# Editing a two-helix minibinder against a HicB-like antitoxin domain

The starting design was a 78-residue minibinder that laid two helices across its target, a HicB-like antitoxin domain-containing protein from Methanotrichaceae.

Target sequence: MKLNLTAEIWEGDRSYISKCPELGISSIGATPEEALGRLEEAAWFYLEDAESRGVLGDVESAAISPHKFATRIELVR

Starting binder: SIRAQLIAKLNPLVNKVDGLNFVAFDLEDRLEEAIEKEGPDSPRAKELRKQIKEVSDEIAVLVEEAEDTFDALRAVSQ

Predicted starting complex, target first:
């Protein structure tokens, strides 16, 4: 089964932050490439752990749910 | 599992760094304004530099903890 997951990456003061919202995992790196690579490694370890616990199917189904959506909110100060 | 615990430990560390990045960027913007309006050696500019250093030092500590946590994750996952 192919999983298409989202990687959100942004620059901070001394590092790059990456997050995968579908799996609820995060990572950090010195470059965008390192932050992405670590996120991918964490995703693989997370899915392997889910498989060993017998819940891989549930995790995969939640990650690719067609009922998910994203939106924006506006805050005026 | 140990791997799941280490992955979960990364989330609060990353979230804290993310919040502190926002604070640091805001302080840096204020410093630029203070330098432009009051001069680079003004009391306000000096205070802002002190605050930026304090935030940057905290970020560096948290980044190191996240690095150590990821190293532990790799070591356990071999």
């Amino acid at each position: 089964m192919k999983l298409n997951l989202t990687a959100e990456i942004w620059e901070g003061d001394r590092s790059y932050i990456s997050k995968c919202p579908e799996l609820g995992i995060s990572s950090i790196g010195a470059t965008p490439e390192e932050a992405l690579g670590r996120l991918e490694e964490a995703a693989w370890f997370y899915l392997e752990d889910a498989e060993s616990r017998g819940v891989l199917g549930d995790v995969e189904s939640a990650a690719i749910s067609p009922h998910k959506f994203a939106t924006r909110i506006e805050l005026v100060r | 599992s140990i791997r799941a615990q280490l992955i979960a430990k990364l989330n609060p560390l990353v979230n804290k760094v993310d919040g502190l990045n926002f604070v640091a960027f805001d302080l840096e913007d204020r410093l630029e304004e203070a330098i432009e309006k009051e001069g680079p050696d003004s009391p306000r500019a000096k205070e802002l530099r002190k605050q930026i250093k304090e935030v940057s030092d905290e970020i560096a500590v948290l980044v190191e903890e996240a690095e150590d946590t990821f190293d532990a994750l790799r070591a356990v996952s071999q």

All structures and outcomes here were computed, and none was measured in a lab.

The binder's first helix made most of the contacts. Its Ile7 sat against target Ile25, Phe45 and Tyr46, its Asn11 and Val14 met the target's strands, and its Asn21 and Phe25 reached the target loop at Gly12 and Asp13. The second helix set Phe70, Leu73 and Arg74 along the target helix carrying Arg38, Glu41 and Phe45.

## Round 1: K16Q and F70I

K16Q with F70I left computed binding about level. Binder position 16 had no lasting target contact as either lysine or glutamine. Binder Phe70 had rested against target Arg38 and Glu41, while the smaller isoleucine kept only Arg38. New packing by binder Leu10 and Arg74 may have compensated. The starting design remained the current lead.

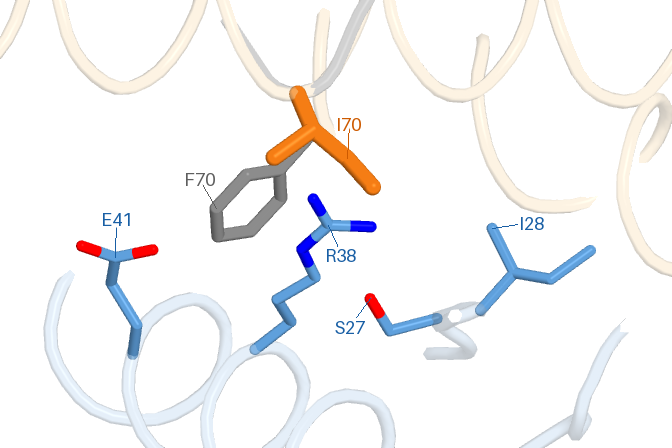
F70I near target Arg38 and Glu41, with the old side chain in gray, the new one in orange and target residues in blue. These views use one predicted model apiece and draw its polar contacts as dashes; the text follows the consensus of the predictions, so the two can differ.

## Round 2: I7A and F70W

With I7A and F70W, predicted binding was weaker, and the pair was dropped. Alanine gave up binder Ile7's contacts with target Ile25, Phe45 and Tyr46, whereas tryptophan kept the same partners as binder Phe70. Hydrogen bonds to target Lys19, Ser26 and Asp49 also disappeared. Lost hydrophobic packing, added bulk or both could have been responsible.

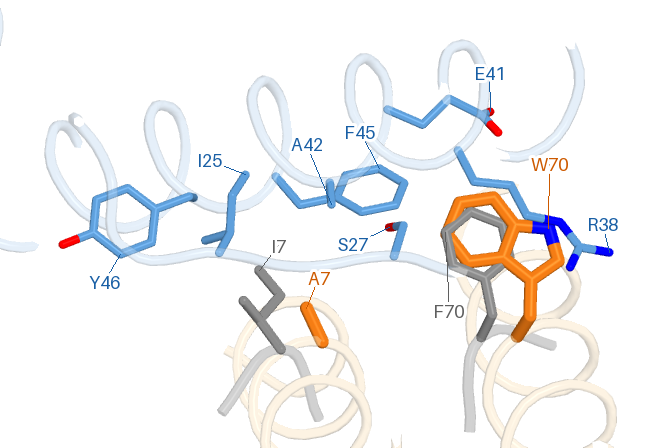
I7A and F70W with target Ile25, Arg38, Glu41, Phe45 and Tyr46.

## Round 3: A4L and N21D

The modelled interface improved with A4L and N21D. Binder Ala4 had only grazed target Asp49, but leucine reached far enough to lie against it and Tyr46. Binder Asp21 kept asparagine's hydrogen bond to the target Asp13 backbone and now packed against that residue as well as Gly12. Either closer fit may have helped, and both edits entered the current lead.

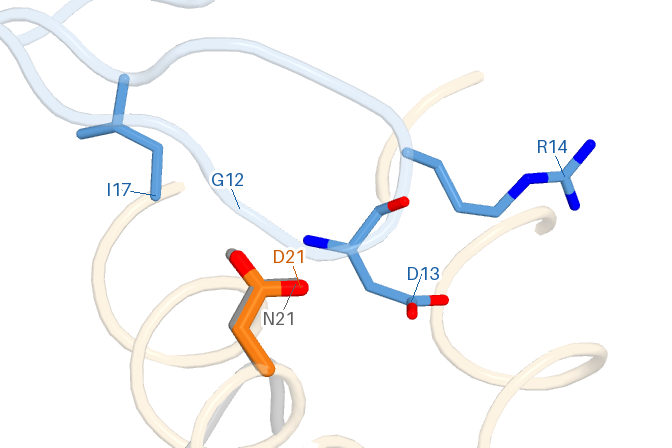
N21D beside target Gly12, Asp13 and Arg14.

## Round 4: P12Y and E28K

Adding P12Y and E28K made computed binding go up, so both were kept. Neither proline nor tyrosine at binder position 12 engaged the target steadily. Binder Glu28 had placed a negative charge near target Asp13, and lysine turned that into a salt bridge. This was the likelier source of the gain, although replacing a proline could also have steadied the helix. Meanwhile, binder Ile7 retained only target Tyr46.

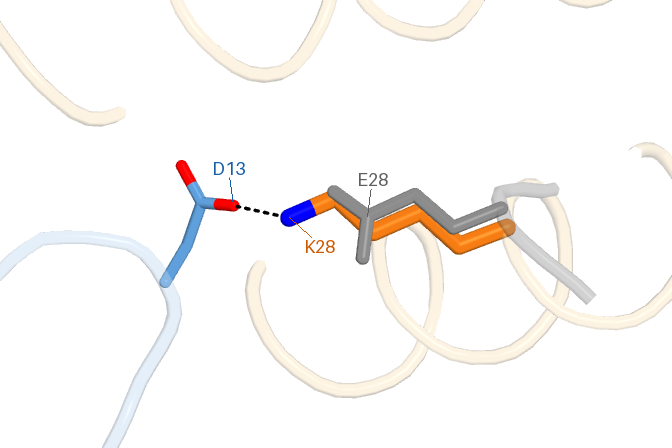
E28K with target Asp13.

## Round 5: V14E and A24R

V14E and A24R were predicted to be severely damaging. The variant could not be placed reliably on the target and was discarded. Binder Val14 had nestled against target Ile17, Ser26 and Ser27, so glutamate probably forced a charge into a snug site. Binder Ala24 had just brushed target Asp13, and a bulky arginine there may have contributed.

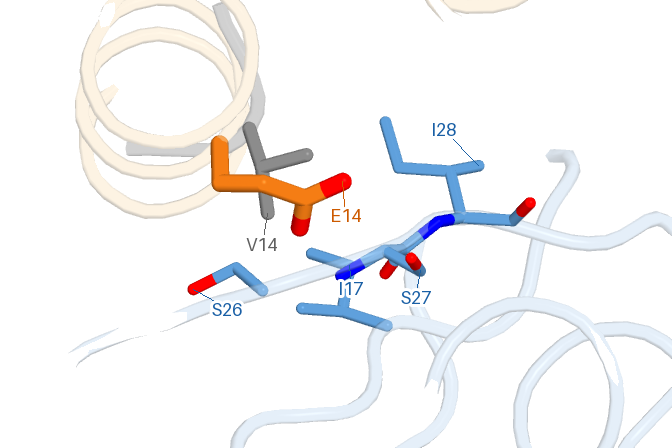
V14E among target Ile17, Ser26, Ser27 and Ile28.

## Round 6: D18N and S77Q

D18N and S77Q were predicted to be tolerated, without displacing the current lead. Binder Asn18 preserved aspartate's hydrogen bond to target Trp10 and its packing against Trp10 and Ile17, but the neutral amide lost the salt bridge to Lys19. Binder Gln77 met target Phe45 as serine had. The salt bridge therefore looked dispensable.

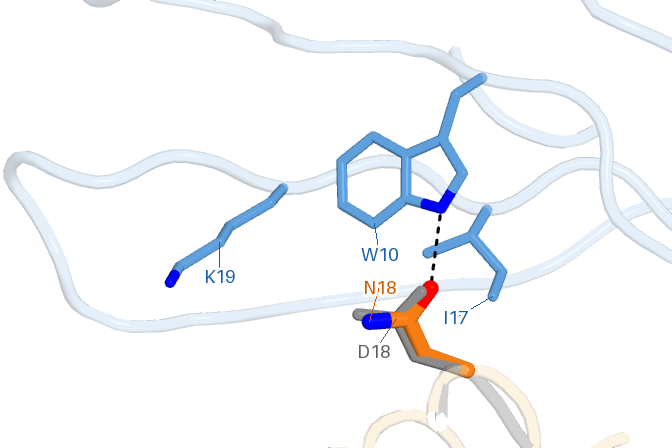
D18N with target Trp10, Ile17 and Lys19.

## Round 7: R3L and D18A

Predicted binding hardly moved with R3L and D18A, and the pair was set aside. Binder Arg3 had formed salt bridges with target Glu48 and Asp49, whereas leucine lay against Phe45 and Asp49. Binder Ala18 lost aspartate's polar contacts and only skimmed target Trp10 and Ile17. Both edits may have been neutral, or a gain may have cancelled a loss.

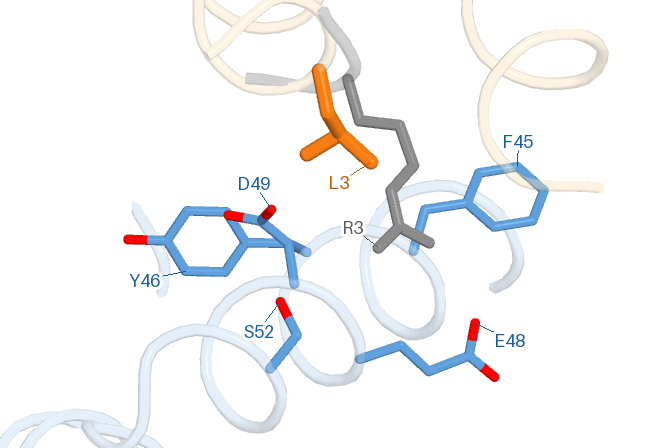
R3L near target Phe45, Glu48 and Asp49.

## Round 8: I7E and F25W

Computed binding went down sharply with I7E and F25W, and neither was kept. No dependable binding arrangement emerged, leaving only the old contacts as clues. Binder Ile7 had leaned on target Tyr46, an aromatic neighbourhood likely to disfavor a carboxylate. Binder Phe25 had covered target Gly12 and Asp13, where tryptophan might have fitted poorly.

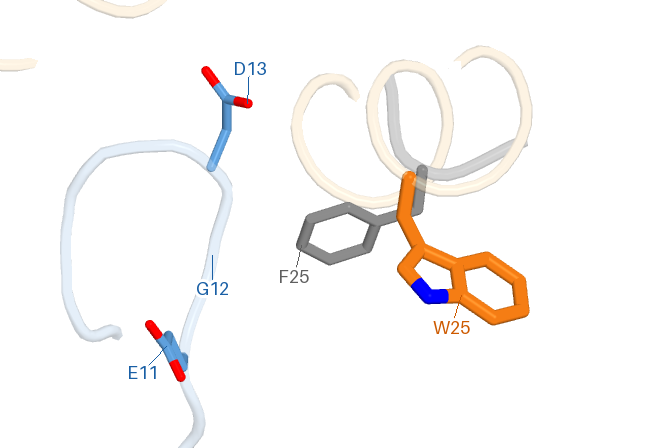
F25W overlaid on the current lead's pose, with target Glu11, Gly12 and Asp13.

## Round 9: N15E and D21R

The N15E and D21R variant was far inferior by the score, so the current lead stood. Binder Glu15 replaced a hydrogen bond to target Lys19 with a salt bridge. Binder Arg21, however, left target Gly12 and Asp13 for Trp10, while binder Asp18 lost Trp10 and binder Phe25 lost Gly12. The long arginine plausibly disrupted a site suited to a short hydrogen-bonding residue, though it was not tested alone.

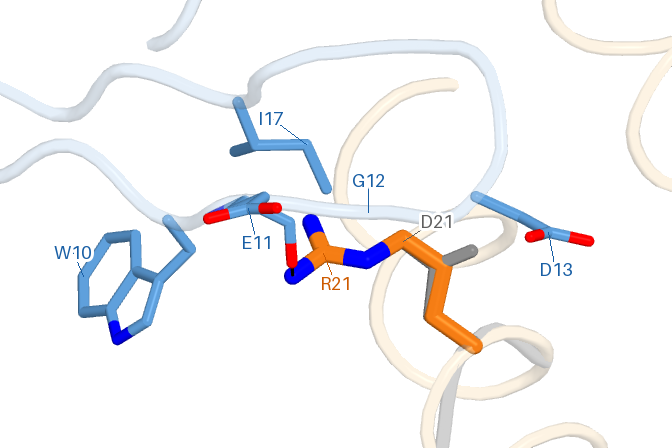
D21R with target Trp10, Gly12 and Asp13.

## Round 10: D21P and F25V

Under D21P and F25V, the modelled interface deteriorated badly. Binder Pro21 lost the backbone hydrogen bond to target Asp13 and scarcely reached the loop, and binder Val25 kept none of phenylalanine's packing. The salt bridge from binder Lys28 vanished too. A proline in mid-helix and a missing aromatic ring could each have loosened this end of the interface. Both edits were dropped.

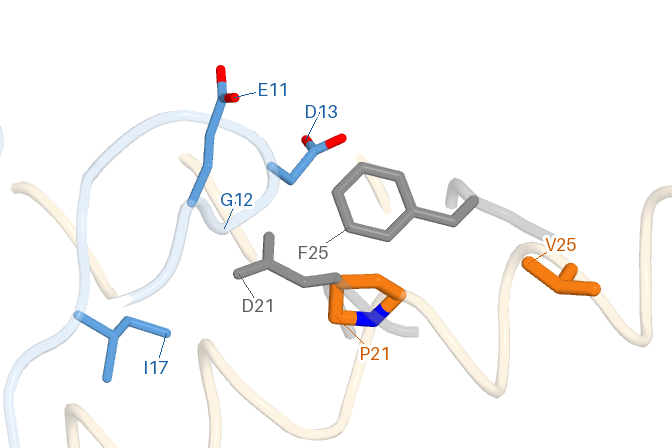
D21P and F25V beside target Glu11, Gly12 and Asp13.

## Round 11: S1Y and F70E

S1Y with F70E gave much weaker predicted binding and was not carried forward. The binder's position on the target became uncertain. Its Ser1 had hydrogen-bonded to target Asp49, and its Phe70 had covered target Arg38 and Glu41. Glutamate might have paired with Arg38, but it also removed nonpolar surface and brought a like charge toward Glu41. Tyrosine's share could not be separated.

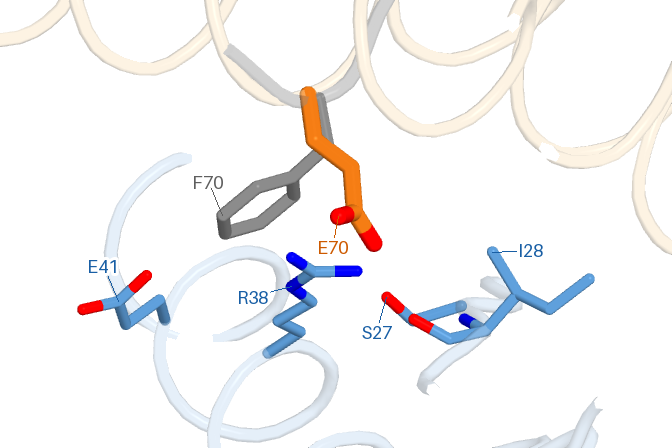
F70E overlaid on the current lead's pose, with target Arg38 and Glu41.

## Round 12: R3L and E67I

R3L and E67I were predicted to be advantageous and joined the current lead. Binder Leu3 again exchanged arginine's salt bridges for packing against target Phe45 and Asp49. Binder Glu67 had by now only a marginal contact with target Arg38, whereas isoleucine settled against it, presumably along its aliphatic stem. Compared with round 7, either E67I helped or D18A had masked a benefit from leucine.

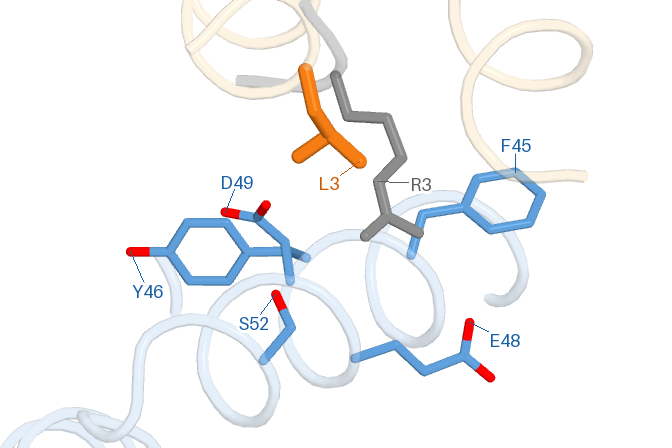
R3L beside target Phe45, Tyr46, Glu48 and Asp49.

## Round 13: D18E and I67L

D18E and I67L roughly tied with the current lead, which stayed. Binder Glu18 gave up target Trp10, kept Ile17 and formed a salt bridge with Lys19. Binder Leu67 made only glancing contact with target Ile28 and Arg38. Unless the edits offset each other, isoleucine's exact fit against Arg38 was not essential.

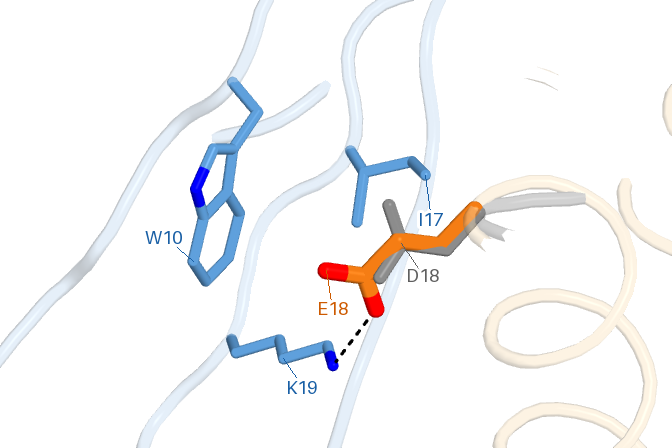
D18E with target Trp10, Ile17 and Lys19.

## Round 14: S56W and I59W

Computed binding went down with S56W and I59W, so neither was retained. Binder Ser56 had hydrogen-bonded to target Asp13 and Arg14, and tryptophan kept the Asp13 bond while leaning on Arg14. Binder position 59 shifted from target Asp13 and Arg14 to Arg14 and Ser15. Nearby binder Ala60 and Val63 lost their loop contacts, suggesting that two large rings crowded the site.

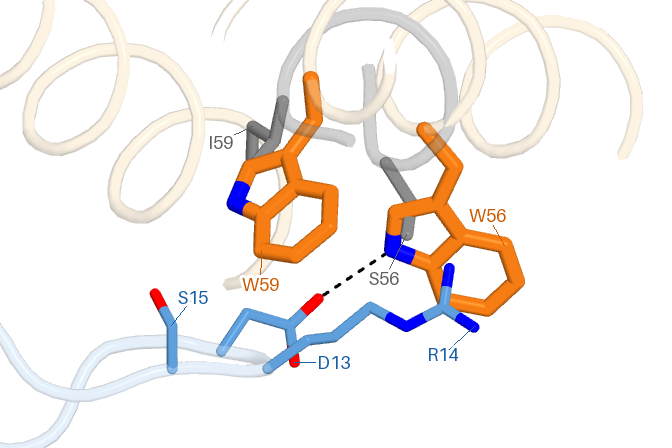
S56W and I59W with target Asp13, Arg14 and Ser15.

## Round 15: L3R and A24V

L3R and A24V made little difference to predicted binding, leaving the current lead in place. The restored binder Arg3 traded target Phe45 for a salt bridge with Glu48, and binder Val24 touched target Asp13 as alanine had. Position 3 seemed to accept either chemistry, hinting that E67I mattered more in round 12.

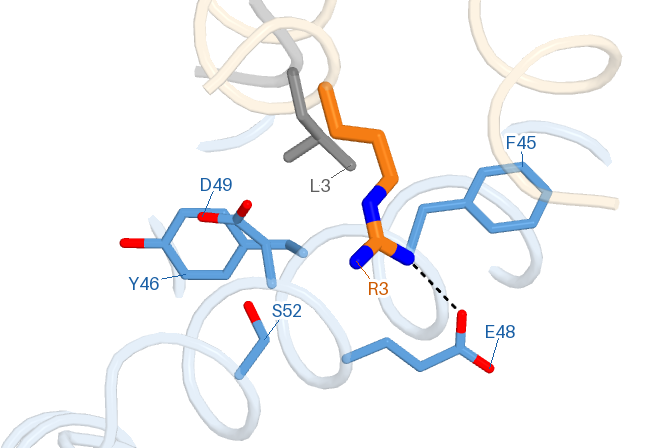
L3R near target Phe45, Glu48 and Asp49.

## Round 16: I7A and D18E

I7A with D18E was predicted to be tolerated but was not adopted. Binder Ala7 lost target Tyr46, and binder Glu18 again swapped target Trp10 for Lys19. Binder Leu3 picked up Tyr46, perhaps covering for isoleucine. Round 2 had lacked the leucines at binder positions 3 and 4 and included F70W, and either difference might explain the contrast.

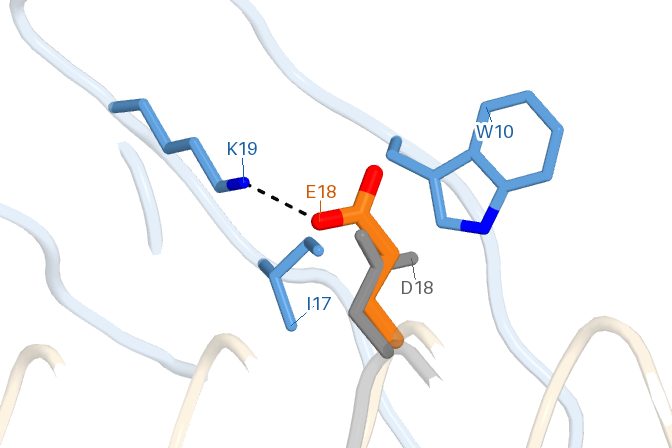
D18E beside target Trp10, Ile17 and Lys19.

## Round 17: V17W and L73Y

The modelled interface deteriorated greatly with V17W and L73Y, and both were discarded. Binder Val17 had sat against target Ile17 and Ile28, but tryptophan left Ile28 and extended to Gly12 and Ser15, hydrogen-bonding to the latter. Binder Tyr73 kept target Phe45 but lost Ala42. Binder Leu4, Asp18 and Asp21 also lost packing, as if the larger side chains had unseated the helices.

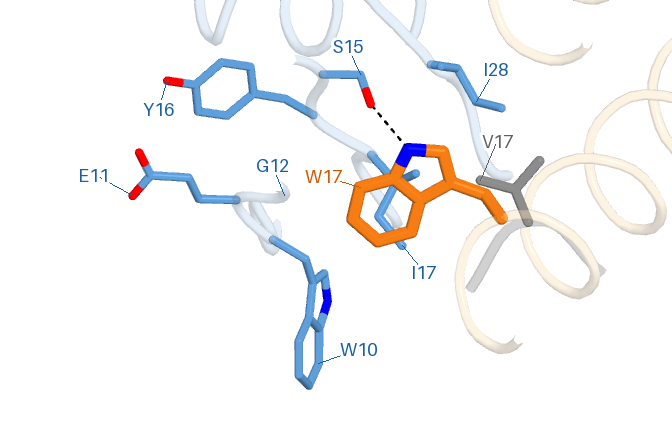
V17W among target Gly12, Ser15, Ile17 and Ile28.

## The design with R3L, A4L, P12Y, N21D, E28K and E67I

The round 12 design was the best overall. It was far superior to the start by the score, and its interface was predicted with confidence.

Final binder: SILLQLIAKLNYLVNKVDGLDFVAFDLKDRLEEAIEKEGPDSPRAKELRKQIKEVSDEIAVLVEEAIDTFDALRAVSQ

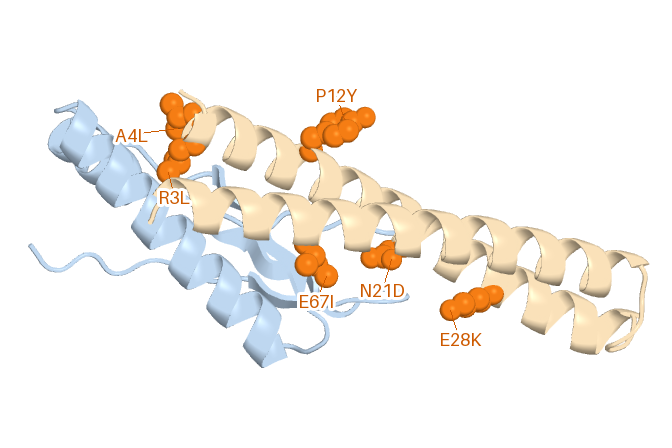
The whole final complex, with the target in pale blue, the binder in pale orange and side chains that differ from the start as orange spheres.

## What this target wants from a binder

The predictions favored compact hydrophobic residues at binder positions 14 and 17 over the target's strands, with binder Asn11 hydrogen-bonding to their backbone. At the target's Gly12 and Asp13 loop, they favored a short hydrogen-bonding residue at binder position 21, phenylalanine at 25 and a positive charge at 28. Along the target helix, they preferred nonpolar side chains at binder positions 4, 67, 70 and 73. Binder positions 3 and 18 were permissive, and position 7 accepted alanine in a design with leucines nearby.

The predictions disfavored variants with glutamate at binder position 7, 14 or 70, arginine or proline at 21, or bulkier aromatics at 17, 25, 56, 59 and 73. Each of those edits came with a partner, so blame on any single position remains an inference.